Researcher: The site on TonB, an energy transducer from Mucilaginibacter mali, mixes greasy helical surface with strands bearing aromatic rings, prolines and lysines. A binder has to cover the nonpolar parts while accommodating the polar groups around them.

The target sequence is: MRKYFIASLLVFAICFVTKAQTKPDSSKKETEVFLPVDVSAEFPGELEKFAQYIFKNLKYPEKAKEEKTQGKVFVSFVVEKDGSLTDIKIFKSVSPELDAEAIRLMKASPKWKPGMQGNNPVRQNYTLPIPFTLDN

The starting minibinder, of 70 residues, is: ESLVELYDKQWDEIEDKFKKKGFSKRVAEIIFVAFFGNYLNMMHSGKKGKSAEELYEEFRKKILEFIESQ

A model of the two together, with the target as the first chain:
Amino acid sequence: MRKYFIASLLVFAICFVTKAQTKPDSSKKETEVFLPVDVSAEFPGELEKFAQYIFKNLKYPEKAKEEKTQGKVFVSFVVEKDGSLTDIKIFKSVSPELDAEAIRLMKASPKWKPGMQGNNPVRQNYTLPIPFTLDN
Amino acid sequence: ESLVELYDKQWDEIEDKFKKKGFSKRVAEIIFVAFFGNYLNMMHSGKKGKSAEELYEEFRKKILEFIESQ
Repeated sequence: MRKYFIASLLVFAICFVTKAQTKPDSSKKETEVFLPVDVSAEFPGELEKFAQYIFKNLKYPEKAKEEKTQGKVFVSFVVEKDGSLTDIKIFKSVSPELDAEAIRLMKASPKWKPGMQGNNPVRQNYTLPIPFTLDN
Repeated sequence: ESLVELYDKQWDEIEDKFKKKGFSKRVAEIIFVAFFGNYLNMMHSGKKGKSAEELYEEFRKKILEFIESQ
């Protein structure tokens, strides 16, 4: 085989891989009810670590604290194959200040453990409540 | 039933048990979110041989055992 032929195929394959990577394969989440995931994505550590993360890192906005605005902001996001969180957005709003803090909290999150199908990491969409609660 | 309604229903069933153990509402709800998130995770994974009812009962068992151990 000629060395120049192999180099030409590699350039062509790179172009196809790049185009394939821009396809929204994650858009099929709604139709995956028939495709069980072996291990679902999760915050690094156990349940206590996620609660600890919220407790340590949630910053109650001062305006919301003064106005006693409380509630649960539901945030949706994608856990990527590398564990990064993307597409972070509000699923159910409470107020502009609380919504902004919920987004900031998720953006500051450490990488999650990605979902697994067999030995392959997969993208997963999640929706979680972020509680804004004031004690008396 | 929406995700929000599911959350509120399950929280309403558990809140008093946290209160009886002396948890503040703020701390209790942060802990509840962690357990509720794990429950959603198990629902999302589609574990074979487990119904939604079975996953709900596991969630209740785990959170009640946690509360009782405190």

How do they meet?

Modeller: All structures and binding effects here are predicted by computation, and none is measured. The binder's first helix lies against target Lys72, Phe74 and Lys92. Its second helix runs from target Thr133 and Asp135, across Phe55, Pro131, Pro129 and Leu47, to Tyr126. This design is the current lead, and each candidate builds on whichever design holds that place.

Researcher: What happens with D8Q, E29T and L40I together?

Modeller: Predicted affinity falls sharply. In the first helix, Gln8 gives up the salt bridge from Asp8 to target Lys72. In the second, Thr29 keeps the hydrogen bond to target Thr133 but loses Pro131, while position 40 remains peripheral. The pose shifts too. Lost charge pairing may contribute, but the effects cannot be separated here.

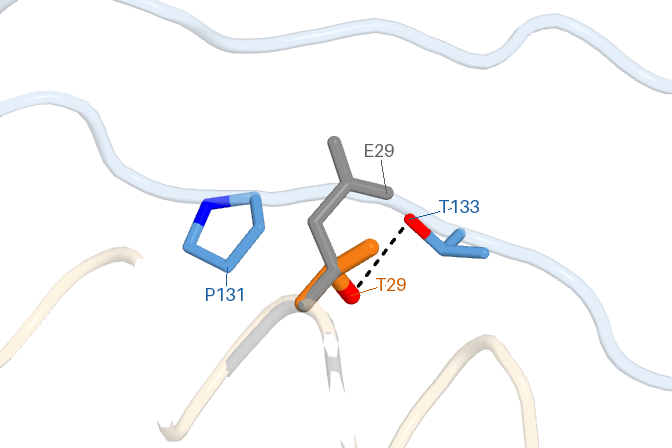
E29T beside target Pro131 and Thr133, with the old side chain gray, the new one orange and target residues blue. These views use one predicted model apiece and draw its polar contacts as dashes; the text goes by what most predictions agree on, which may be fewer bonds.

Researcher: What about K25N, R26K and V33L, all in the second helix?

Modeller: They are predicted to be severely damaging. Originally, the backbones of binder Lys25 and Arg26 hydrogen-bond to target Asp135, and Val33 rests on target Pro129 and Pro131. The candidate cannot be placed reliably, so its contacts are unknown. Leucine might crowd the prolines, though any of the changes could be responsible.

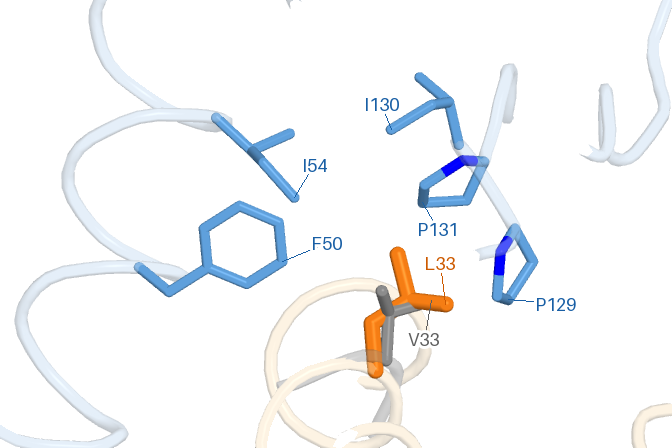
V33L laid onto the earlier pose, near target Phe50, Ile54, Pro129 and Pro131.

Researcher: And V27Y in that helix?

Modeller: Predicted affinity holds about level, so the starting design stays. Tyrosine lies against target Phe55, as valine does. Binder Ala34 gains target Phe50, while Lys25 loses its backbone bond to target Asp135. The larger ring brings no evident net benefit.

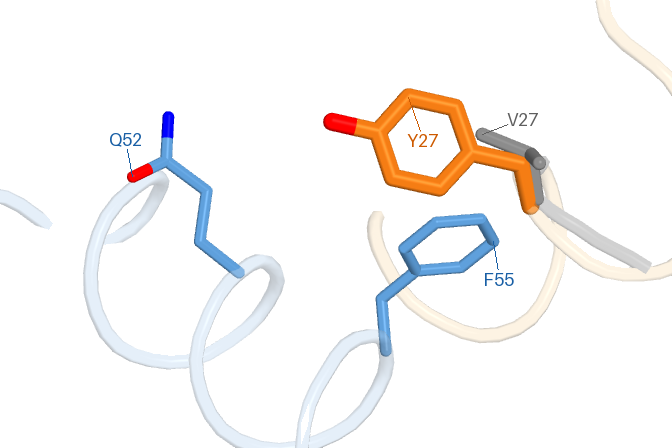
V27Y with target Gln52 and Phe55.

Researcher: How does F35M fare?

Modeller: Predicted affinity falls. Both side chains reach from the second helix to target Leu47, so the contacts alone do not explain it. A rigid, broad ring may cover that leucine better than flexible methionine.

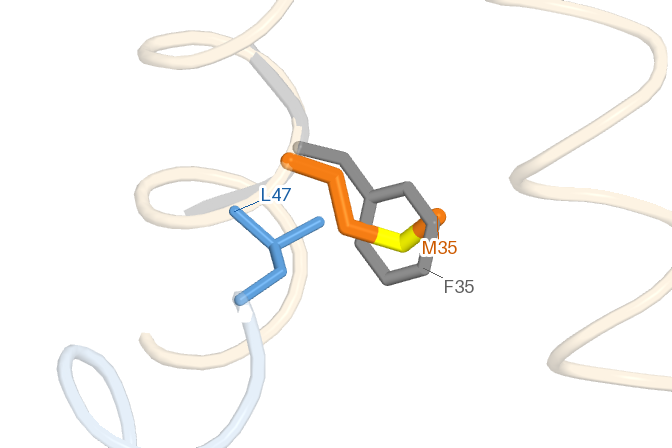
F35M beside target Leu47.

Researcher: What does V33N do?

Modeller: It is predicted to be damaging. Asparagine still meets target Pro129 and Pro131, but the binder shifts, separating its Ala34 from target Leu47 and breaking its Lys25 backbone bond to target Asp135. The amide may fit awkwardly against the proline rings.

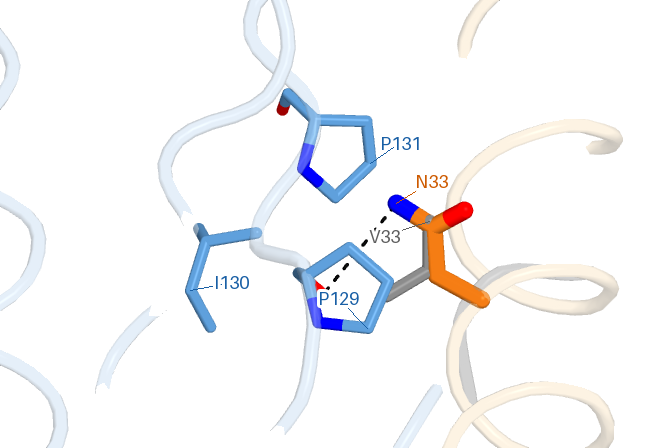
V33N against target Pro129, Ile130 and Pro131.

Researcher: And G37A, a turn further along?

Modeller: Predicted affinity rises, and this becomes the current lead. Glycine only grazes target Leu128, whereas alanine reaches Phe50. As the pose adjusts, binder His44 replaces Asn41 in packing against target Tyr126. The methyl group plausibly fills a small nonpolar gap, and alanine also favors a helix more than glycine does.

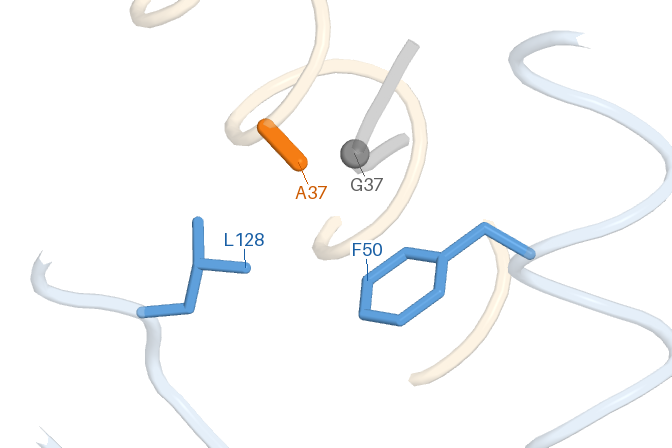
G37A near target Phe50 and Leu128.

Researcher: With Ala37 in place, what about K25Y?

Modeller: There is a large fall in predicted affinity. Tyrosine still touches target Thr133, but the binder moves and this position loses its backbone hydrogen bond to target Asp135. Lysine's positive charge may also suit the neighborhood of that acidic residue better than a neutral ring.

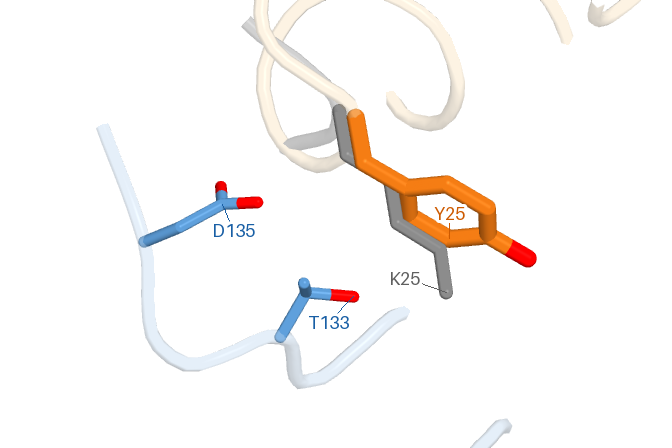
K25Y beside target Thr133 and Asp135.

Researcher: What about L6Y in the first helix?

Modeller: It is predicted to be tolerated, without displacing the current lead. Neither residue holds a lasting target contact. In the shifted pose, binder Val4 gains target Phe91 and Gly46 bonds to the backbone of target Asp38, but binder Leu3, Phe36 and His44 lose packing. These effects may cancel.

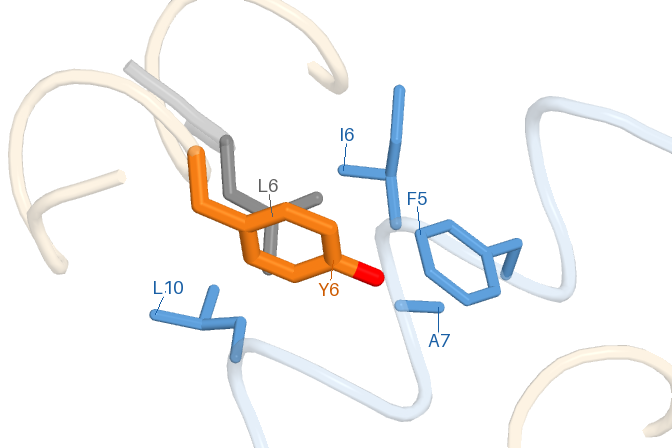
L6Y with target Phe5, Ile6, Ala7 and Leu10.

Researcher: And E13N, in the same helix?

Modeller: Predicted affinity is essentially unchanged, and Glu13 stays. Neither side chain engages the target consistently, which may be why the charge matters little. The pose moves, bringing binder Lys47 against target Asp38.

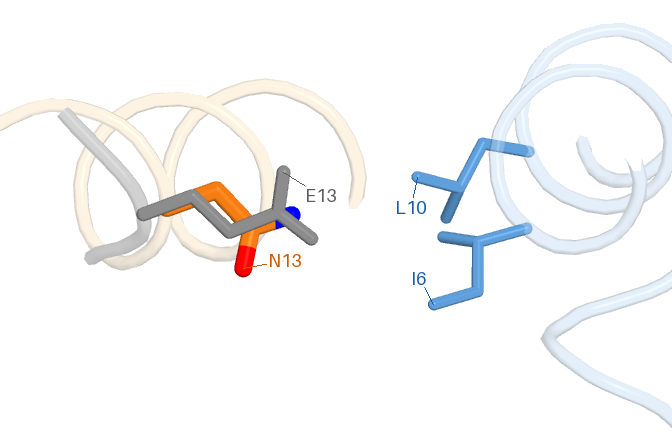
E13N with target Ile6 and Leu10.

Researcher: How does V33S compare?

Modeller: It is predicted to be advantageous, and Ser33 joins Ala37 in the current lead. Serine keeps valine's contacts with target Pro129 and Pro131. The helix resettles: binder Ala34 trades target Ala51 for Phe50, Ala37 trades target Phe50 for Tyr126, and Phe36 leaves target Pro129. Given asparagine's result, small size seems a likelier explanation than polarity, although that candidate lacks Ala37.

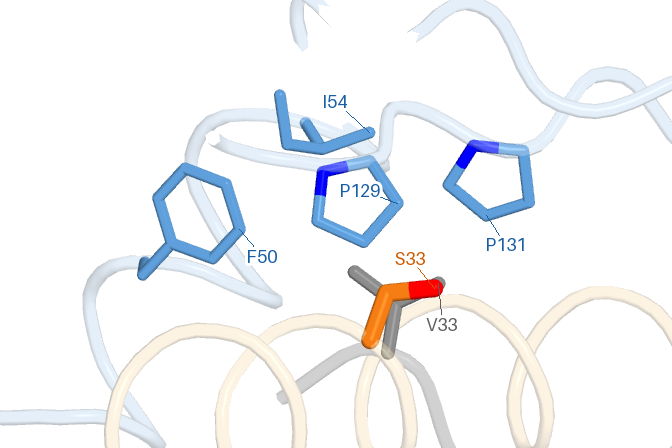
V33S among target Phe50, Ile54, Pro129 and Pro131.

Researcher: What about S24I, in the loop before the second helix?

Modeller: Predicted affinity falls steeply. Serine only brushes target Asp135, and isoleucine finds no stable partner. Yet the pose shifts, binder Lys25 leaves target Thr133, and binder Arg26 and Ser45 lose backbone bonds to target Asp135 and Val37, respectively. Serine often caps the start of a helix, so the cost may come through the binder's own shape.

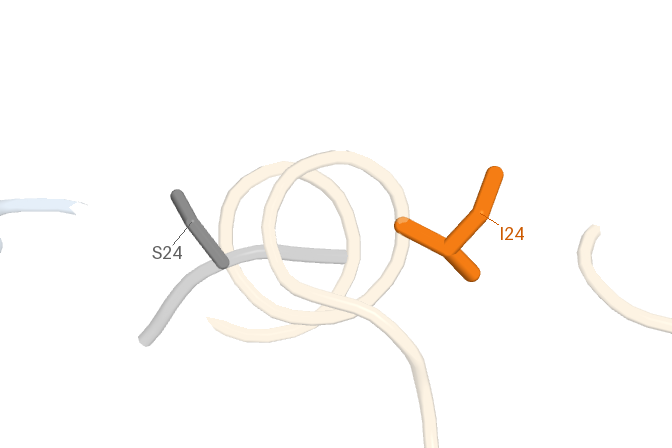
S24I, with no target residue near enough to draw.

Researcher: What do I30E, I31E and N38R do together?

Modeller: This set of second-helix changes is predicted to be damaging. Glu30 keeps target Ile54 and Phe55 while exchanging Ala51 for Pro131. Position 31 remains marginal, now near target Glu48 as well as Ala51. Arg38 reaches target Leu47, where asparagine only skims Ser40 and Tyr126. Placing a carboxylate against nonpolar surface is a likely cost, though it is not isolated.

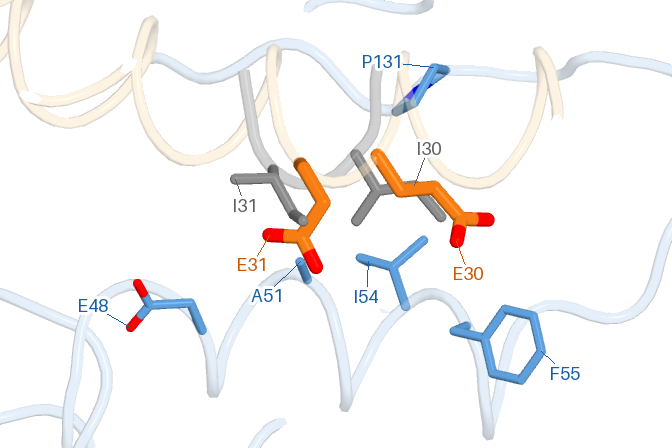
I30E and I31E near target Glu48, Ala51, Ile54, Phe55 and Pro131.

Researcher: And N38R combined with A34L and F66W?

Modeller: Predicted affinity rises, and all three enter the current lead. Leu34 presents a larger nonpolar side chain to target Leu47 and Phe50, which alanine already touches. Arg38 replaces asparagine's glancing contacts with a salt bridge to target Glu42. From the third helix, Trp66 reaches target Leu47, whereas phenylalanine has no consistent contact. Binder Arg26 loses target Thr133. Both fuller packing and charge pairing could help, and no single change can take the credit.

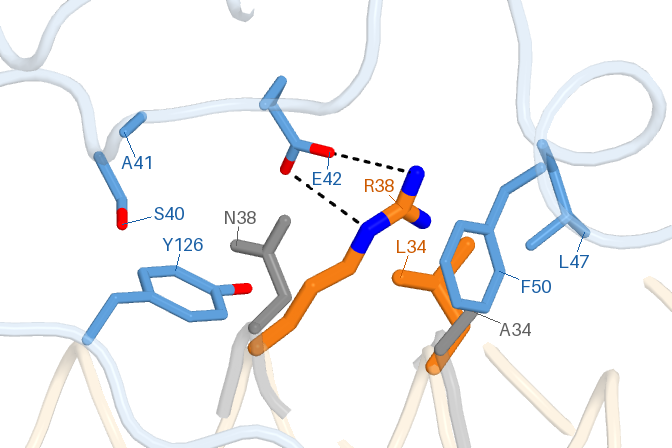
A34L and N38R with target Glu42, Leu47, Phe50 and Tyr126.

Researcher: From there, what about V4F, H44F and K48T?

Modeller: Predicted affinity falls. Binder Phe4 adds target Phe91 to valine's partners, Phe74 and Lys92, but neighboring Leu3 loses both target rings. Phe44, late in the second helix, gains only a faint touch on target Thr127, and loop position 48 stays unengaged. The pose shifts, and binder Ser45 loses its backbone bond to target Val37.

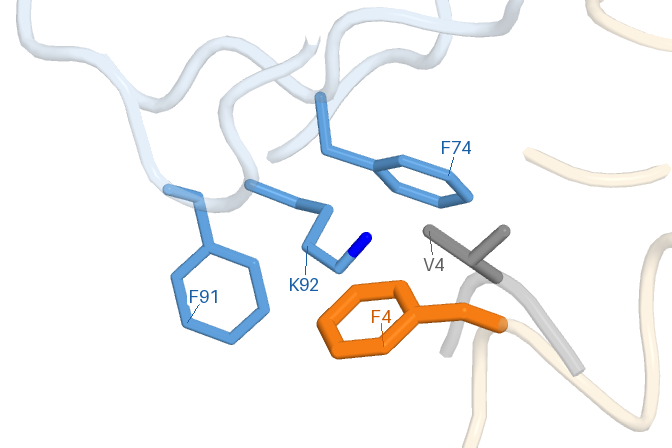
V4F against target Phe74, Phe91 and Lys92.

Researcher: What if V4F and K48T come with V27Y instead?

Modeller: That combination is predicted to be tolerated, but is not carried forward. Binder Phe4 again gains target Phe91 as Leu3 loses its aromatic partners. Tyr27 covers target Ala51 as well as Phe55, and Thr48 remains free. The comparison casts suspicion on H44F in the previous candidate, although Tyr27 could be compensating here.

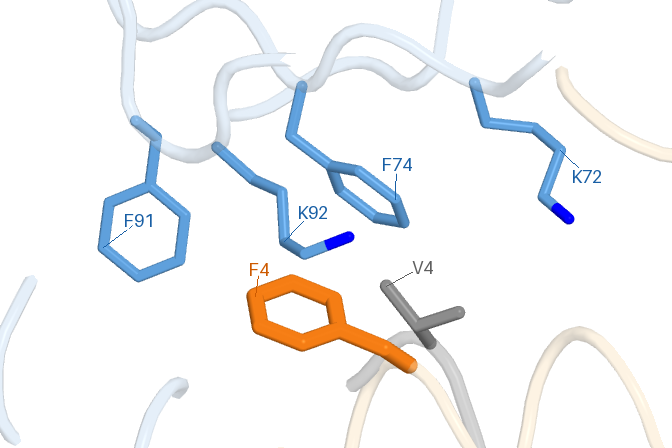
V4F with target Lys72, Phe74, Phe91 and Lys92.

Researcher: How about L34M?

Modeller: Predicted affinity hardly moves, and Leu34 stays. Methionine meets the same target residues, Leu47 and Phe50, suggesting that this patch accepts either nonpolar side chain of roughly that size.

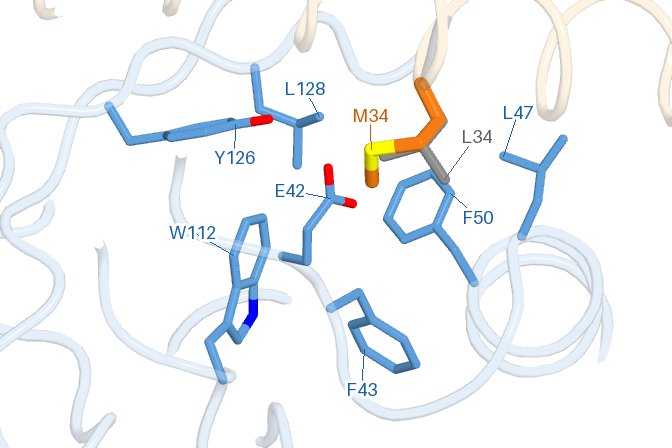
L34M amid target Phe43, Leu47, Phe50, Tyr126 and Leu128.

Researcher: And A28G in the second helix?

Modeller: The prediction is that it is tolerated, leaving the current lead as it is. Neither residue has a persistent target partner, though binder Arg26 regains target Thr133. This position appears able to spare its methyl group.

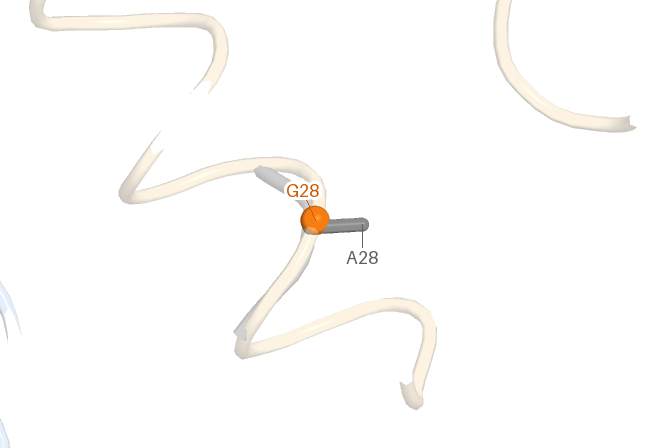
A28G, with no target residue close enough to show.

Researcher: What does N41Q do?

Modeller: It is predicted to be damaging. Binder Asn41 lies against target Tyr126 and hydrogen-bonds to the backbone of Thr127. Glutamine touches target Gln124 and Tyr126 but loses that bond. The binder shifts, its Ser33 leaves target Pro131, and its Arg26 and Ser45 lose backbone bonds. The extra methylene probably carries the amide past its partner.

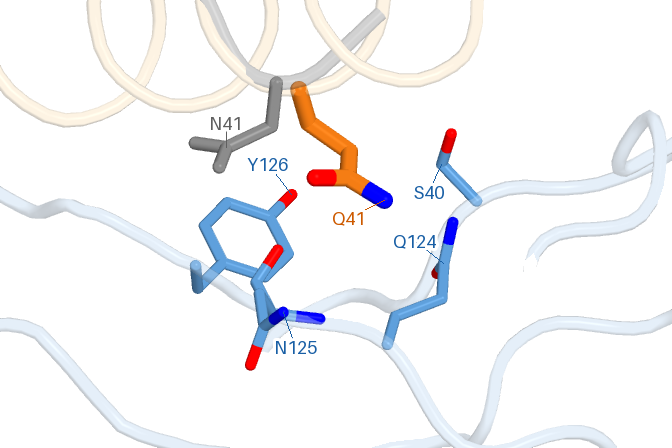
N41Q near target Ser40, Gln124, Asn125 and Tyr126.

Researcher: And D8I?

Modeller: Predicted affinity falls. Aspartate's salt bridge to target Lys72 disappears, and isoleucine offers no lasting contact in return. Farther away, binder Ser45 leaves target Gln124, and Lys47 loses its backbone bond to target Val37. This single change supports a role for the negative charge.

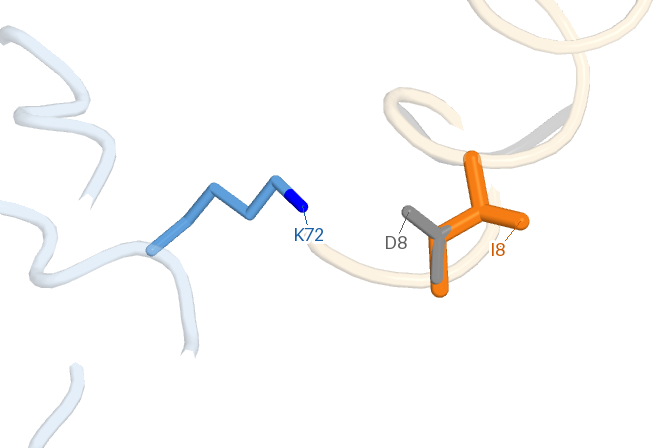
D8I beside target Lys72.

Researcher: Which design comes out best overall?

Modeller: The one carrying V33S, A34L, G37A, N38R and F66W. Its predicted affinity is far above that of the start, and its interface is modelled with confidence.

Its sequence is: ESLVELYDKQWDEIEDKFKKKGFSKRVAEIIFSLFFARYLNMMHSGKKGKSAEELYEEFRKKILEWIESQ

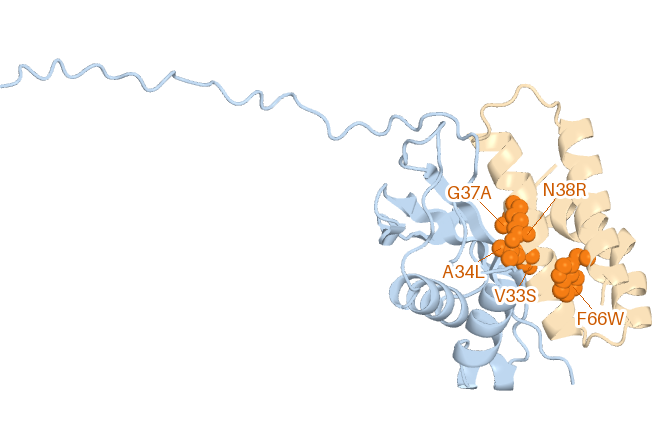
The whole final complex, with the target pale blue, the binder pale orange and side chains that differ from the start as orange spheres.

Researcher: What does this target want from a binder?

Modeller: The predictions favor a second helix with side chains closely matched in size to the surface. That means small serine at binder position 33 against target Pro129 and Pro131, and alanine at 37 by target Tyr126 and Leu128. The nonpolar patch from target Leu47 to Phe55 suits binder Ile30, leucine or methionine at 34, phenylalanine at 35, and valine or tyrosine at 27. Binder Leu34, Arg38 and Trp66 are supported as a group.

Around that core, they favor well-placed polar partners: binder Asp8 for target Lys72, Arg38 for target Glu42, and Asn41 for the backbone of target Thr127. They also favor keeping binder Ser24 and Lys25 at the start of the second helix, near target Thr133 and Asp135.

They disfavor asparagine at binder position 33, methionine at 35, a longer amide at 41, isoleucine at 8 or 24, and tyrosine at 25. Acids at 30 and 31, leucine at 33 and phenylalanine at 44 are also suspect, though that evidence comes only from combined changes.